# Side-chain swaps in a minibinder for a bacterial response regulator

The target was a response regulator transcription factor from Actinomycetes, represented by a sequence that may cover just one domain of the protein.

Target sequence: MELNGRRCHVVSKVLVIEDDQDILGLLECHLNAMGFEVTLAHTAELGLDLARADPPDVVVVDIVLPGRDGRWVIRELRADPSTRRCQIVVTTMLDPDDIGVGDVDAMLLKPFDRAAVRAAMGVAS

Starting minibinder, 64 residues: NKFEKEAKVYLDNFEDAIAEQDPDLAEAYYLILTGLLANHGRMKQVEKARKKHEAHKVEMAGLQ

Backbone model:
């Protein structure tokens, strides 16, 4: 919708699921600077609970998580109608060829910089 | 090797954040960088990063 040349963009909501507090903080710094509304979850289970309670536009999820891993998170997000349309960005230290996840919108390989985060969010958002 | 590539990326970004006078981002990269270096026994590099980070914090405090 356009009103007198005004932009019709809304702030995108991002949920980050990552157990490493330093990586969580780094992602929060980058994503906040890009204008996203960021929610953090340190476990897969908490992340899913938050996503179902308030579906985000984008989920950034680490493949390697203690207990239930990121692959499980992706499957659960896609299985639930309320979250299955979320854009999914996978972050990982693994080689993209070795990850074995399908149905994701972008990858953010660790280590990452500002440009890598922006590129991954541009594809997913 | 993977460790050296990873450390270089975090170091470069730490230094870039310092150059941009962005103390929140510099601290975020500092923590990741020094944690990685310490876990691999690279304590000389940890100390070098610590000194650079302290100098940055002093500089930012002077700008108020």

The site on the target combined helical residues (D22, I23, G25, L26, C29, H30 and R114) with loop residues (M93, D95, K110, P111, F112 and D113). The binder faced it with helices 1 and 2. Each variant was compared with the parent sequence, meaning the best design up to that point. All structures and binding effects described here were predicted, and none was measured.

Variant 1. E20L replaced a glutamate on binder helix 1 that formed a salt bridge with target R114. The swap was predicted to destabilize the complex and was dropped. No reliable binding pose emerged. Leucine cannot pair with arginine's positive charge, so the missing salt bridge was the likely cause.

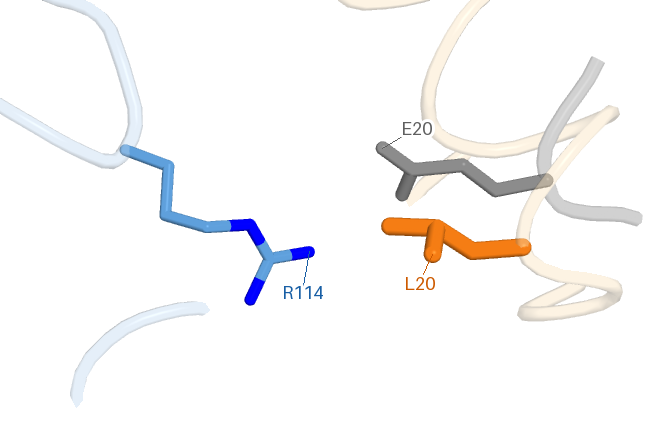
E20L beside target R114, with the old side chain in gray, the new one in orange and the target residue in blue. Each close-up shows one of several predicted models, with close polar atoms joined by dashes; only those that persist from model to model count as bonds in the text.

Variant 2. Q45L changed a glutamine on binder helix 3 that had no lasting contact with the target. The modelled interaction was essentially unaffected, and the parent sequence stayed. Leucine did not engage the target either, probably because this position lay too far from the site.

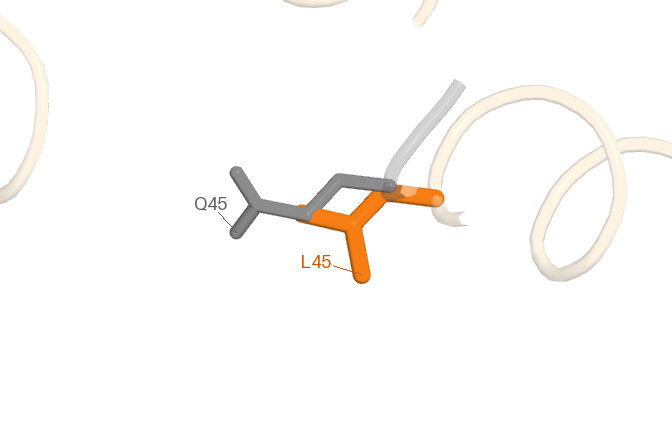
Q45L, with no target residue near enough to be drawn.

Variant 3. K5R exchanged a lysine on binder helix 1, also without a consistent target contact, for arginine. Predicted binding was about the same, so lysine was retained. Arginine preserved the positive charge and likewise found no regular partner.

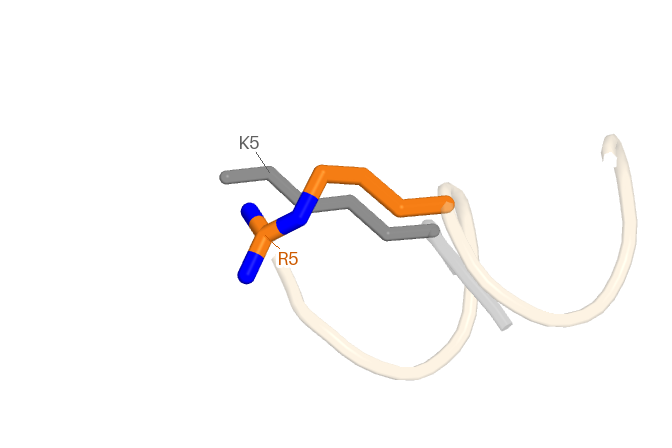
K5R, with no target residue within drawing range.

Variant 4. E6A shortened a glutamate on binder helix 1 that rested against target P111. The computed binding was tighter than that of the parent sequence, and the swap was carried forward. Alanine still sat against P111. Its methyl group plausibly suited the nonpolar proline ring, preserving the contact without bringing along a charged group that prefers water.

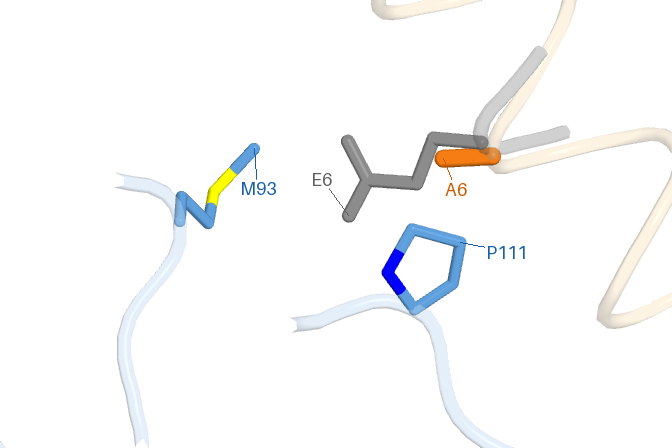
E6A beside target M93 and P111.

Variant 5. K2R altered a lysine near the start of binder helix 1 that made no persistent contact with the target. The predicted stability of the complex hardly changed, and the swap was set aside. Arginine did form a hydrogen bond to the backbone of target M93. The cost of pinning down a flexible side chain and displacing water may have cancelled the benefit.

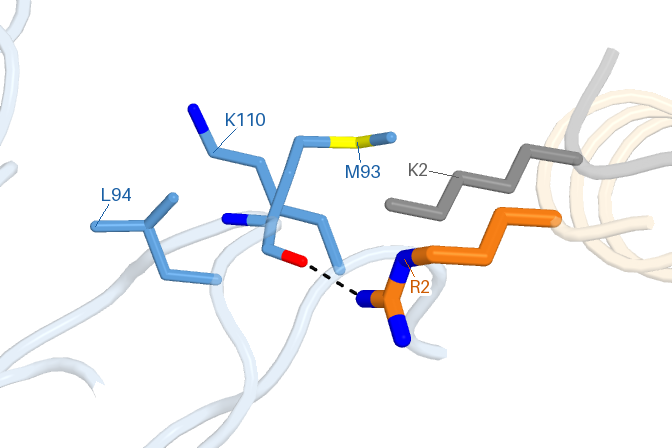
K2R beside target M93, L94 and K110.

Variant 6. Y29Q replaced a tyrosine on binder helix 2 that lay against target L26 and H30 and hydrogen-bonded to H30. Interaction with the target was predicted to be strongly disfavored, so tyrosine stayed. The variant could not be placed on the target with confidence. Glutamine can form hydrogen bonds, but it presumably could not stand in for the broad aromatic ring.

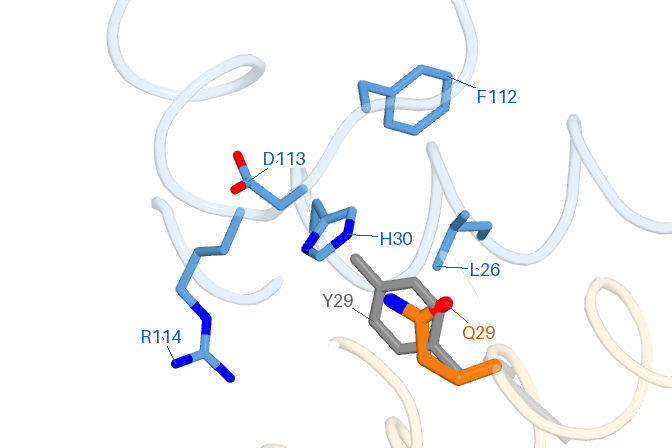
Y29Q among target L26, H30, F112, D113 and R114.

Variant 7. Y29T put threonine in place of the same tyrosine, the binder's partner for target L26 and H30. Predicted binding suffered, and the swap was discarded. Threonine only grazed L26 and lost the H30 contacts, apparently being too short to reach. Elsewhere, binder Y10 settled against target L26, and binder N13 gained a hydrogen bond to the backbone of target F112, which may have softened the loss.

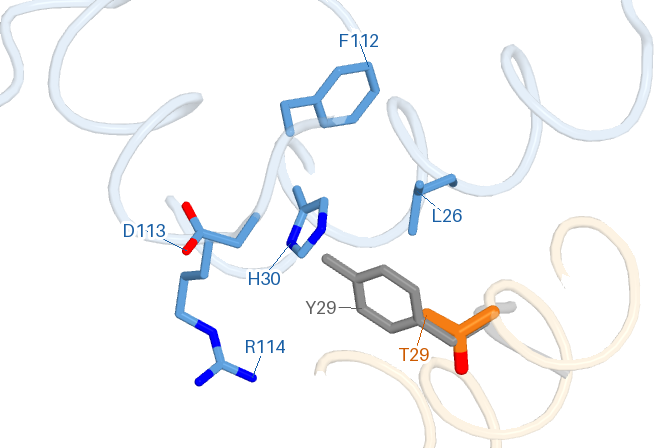
Y29T among target L26, H30, F112, D113 and R114.

Variant 8. A6G removed the methyl group with which binder A6 met target P111. The variant was expected to bind more loosely than the parent sequence, and alanine was kept. Glycine scarcely reached the proline. The thinner contact probably mattered, as might glycine's tendency to make a helix less stable.

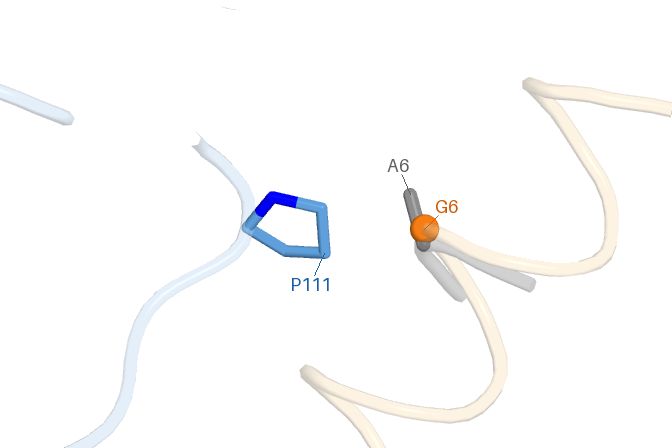
A6G beside target P111.

Variant 9. D24F replaced an aspartate on binder helix 2 that just brushed target C29. The modelled complex was destabilized, so the parent sequence stood. Phenylalanine made only the same glancing contact despite its larger size, and the contacts did not explain the decline.

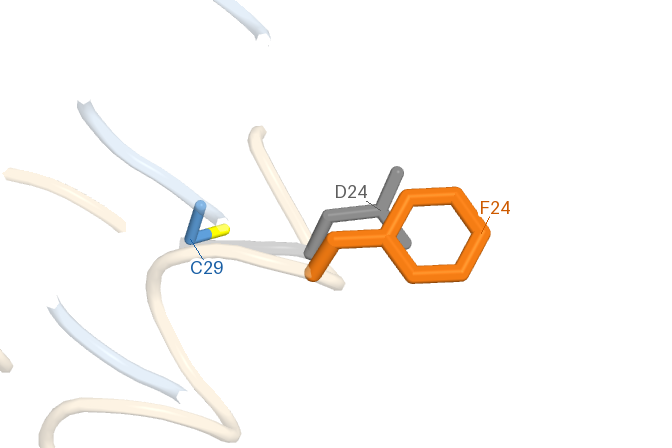
D24F beside target C29.

Variant 10. Y10E exchanged a tyrosine on binder helix 1, which leaned on target P111, for glutamate. The interaction was heavily disfavored in the prediction, and the swap was dropped. No dependable pose was found. A likely reason was that a ring well suited to packing against proline had given way to a charged group with much less nonpolar surface.

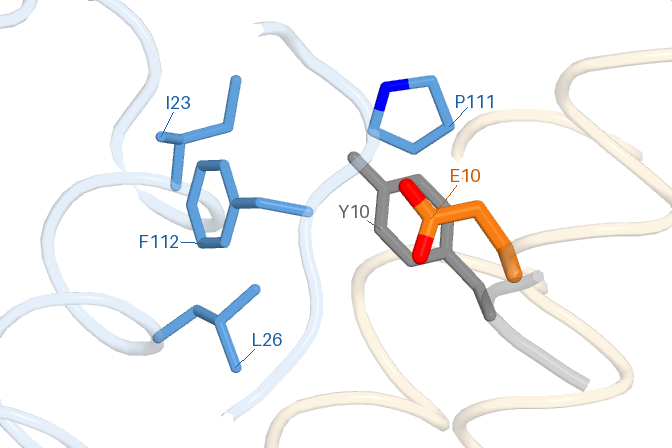
Y10E among target I23, L26, P111 and F112.

Variant 11. A6I enlarged the binder alanine that touched target P111. Computed binding weakened, and alanine stayed. Isoleucine still contacted the proline, so the contacts alone offered no explanation. Its branch next to the backbone may have fitted this helical position awkwardly.

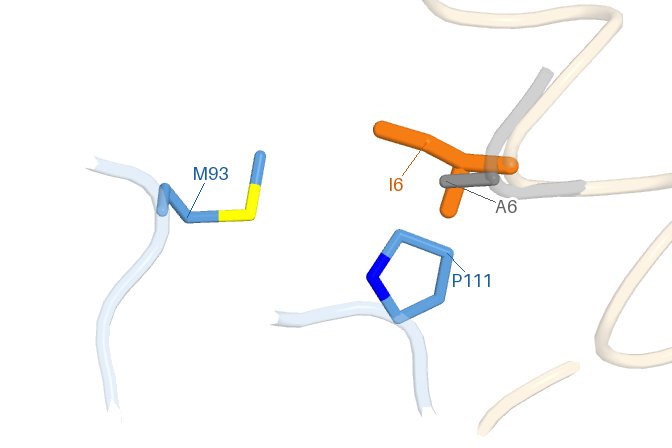
A6I beside target M93 and P111.

Variant 12. A6F placed an aromatic ring at that same binder position against target P111. Predicted affinity was on par with the parent sequence, which was retained. Phenylalanine reached target M93 and K110 as well as P111, and binder K5 came to rest on P111 too. However, binder I32 lost its contact with target L26. The gains and the loss may have balanced, and size alone evidently did not decide what position 6 could accept.

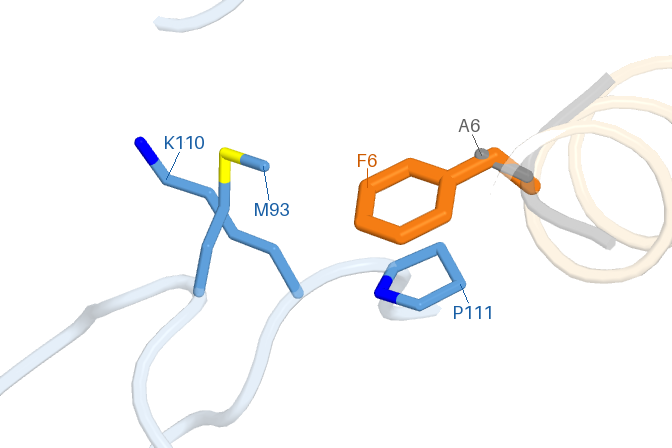
A6F beside target M93, K110 and P111.

Variant 13. K5Y substituted tyrosine for the lysine on binder helix 1, which had no stable target contact in the parent sequence. The swap was predicted to stabilize the complex greatly and was carried forward alongside E6A. Tyrosine packed against target P111. Aromatic rings often associate favorably with proline, which could explain why tyrosine helped where arginine had made no difference.

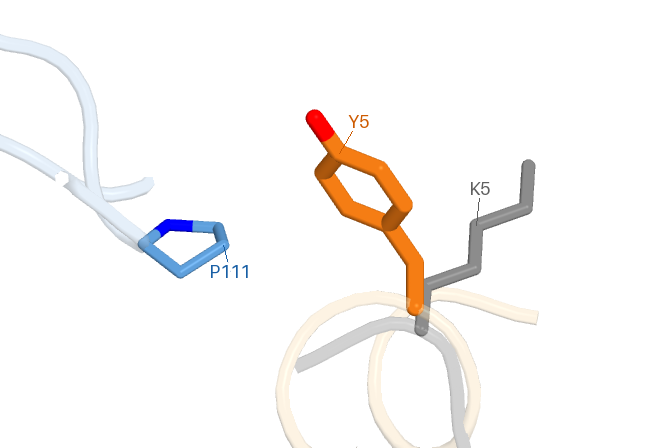
K5Y beside target P111.

Variant 14. Y29R introduced arginine on binder helix 2, where tyrosine covered target L26 and H30 and hydrogen-bonded to the histidine. The computed interaction was far less favorable, and the swap was rejected. There was no trustworthy pose from which to read new contacts. Arginine offered length and hydrogen bond donors, but its flexible, charged side chain was probably a poor substitute for a ring beside L26.

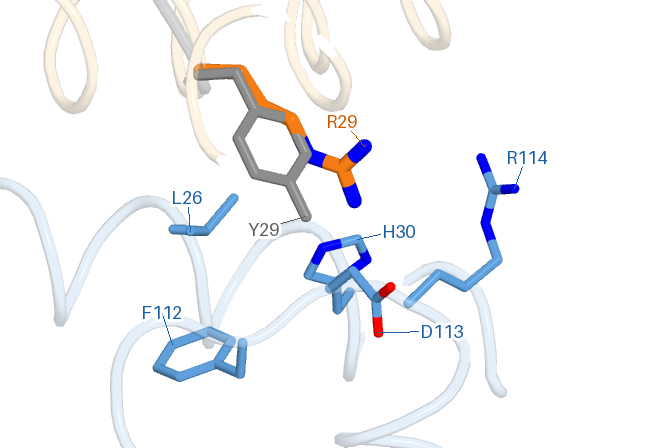
Y29R laid onto the pose of the parent sequence, with target L26, H30, F112, D113 and R114.

Variant 15. L25K changed a leucine on binder helix 2 that nestled against target C29 and H30. Predicted binding suffered badly, so leucine remained. The variant's placement on the target was uncertain. Lysine likely disrupted a compact nonpolar contact while adding a charge that would be costly to shield from water.

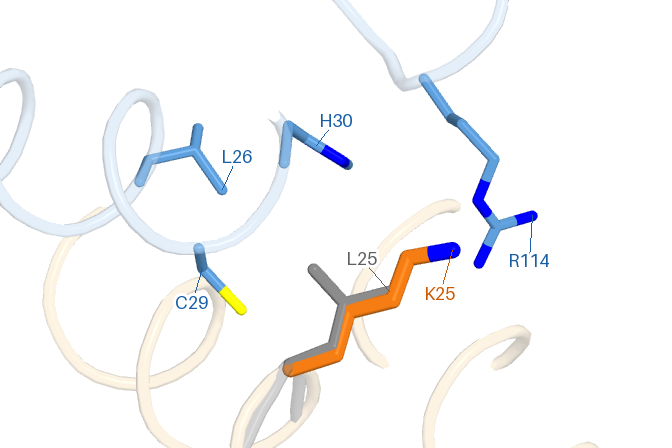
L25K laid onto the pose of the parent sequence, with target L26, C29, H30 and R114.

Variant 16. Y29L put leucine in place of the binder tyrosine that engaged target L26 and H30. The variant was expected to bind far more loosely than the parent sequence and was not kept. It yielded no convincing pose. Hydrophobic character alone seemed insufficient. Taken with glutamine, threonine and arginine, leucine suggested that this spot needed tyrosine's ring, its well-placed hydroxyl or both.

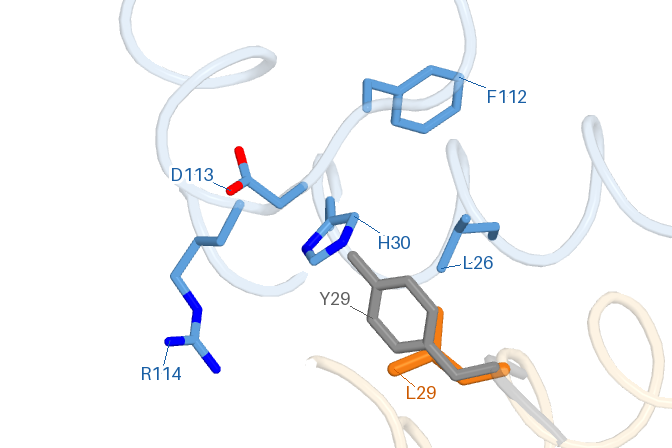
Y29L laid onto the pose of the parent sequence, with target L26, H30, F112, D113 and R114.

Variant 17. I32V trimmed one carbon from an isoleucine on binder helix 2 that contacted target D22, I23 and L26. The modelled complex became much more stable, and the swap was carried forward. Valine kept the same partners, while neighboring binder L31 gained a contact with target D22. The smaller side chain may have let helix 2 sit more snugly against the target.

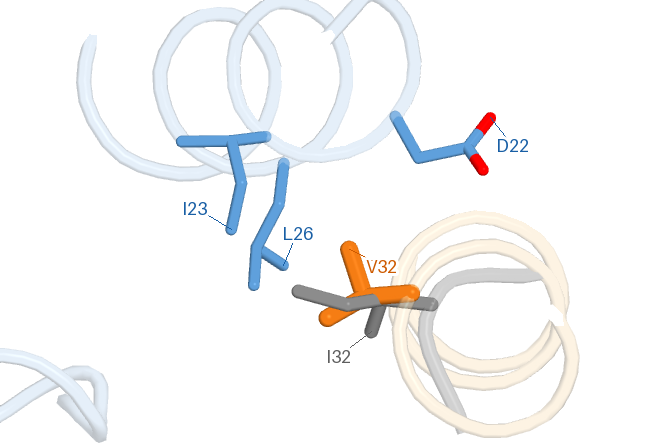
I32V beside target D22, I23 and L26.

The best design overall was K5Y+E6A+I32V, which was predicted to bind far better than the starting minibinder and had a confidently modelled interface.

Final sequence: NKFEYAAKVYLDNFEDAIAEQDPDLAEAYYLVLTGLLANHGRMKQVEKARKKHEAHKVEMAGLQ

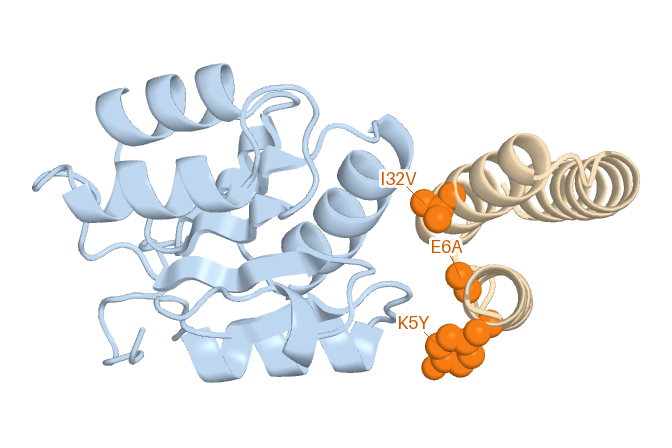
The whole final complex, with the target in pale blue, the binder in pale orange and the side chains changed by K5Y+E6A+I32V as orange spheres.

Against this target, the predictions favored a binder whose first helix gathered aromatic and nonpolar side chains around target P111. Binder Y5, A6, V9 and Y10 made up that patch, although V9 was never varied. Tyrosine was the preferred residue among those tried at positions 5 and 10. Position 6 did equally well with alanine or phenylalanine, and less well with glutamate, glycine or isoleucine. Farther along the helix, the predictions favored keeping acidic E20 opposite target R114.

On helix 2, the predictions favored binder L25 against target C29 and H30, binder Y29 against target L26 and H30, and valine over isoleucine at position 32, facing target D22, I23 and L26. Binder A28 and L31 added packing, but their own preferences went untested. The changes to avoid were charged residues in place of binder Y10 or L25, any of the tested replacements for Y29, and phenylalanine at position 24. Added bulk or an extra hydrogen bond did not by itself improve predicted binding. The largest predicted gains came from placing a tyrosine at position 5 against the target's proline and from slightly shrinking a side chain already in the interface.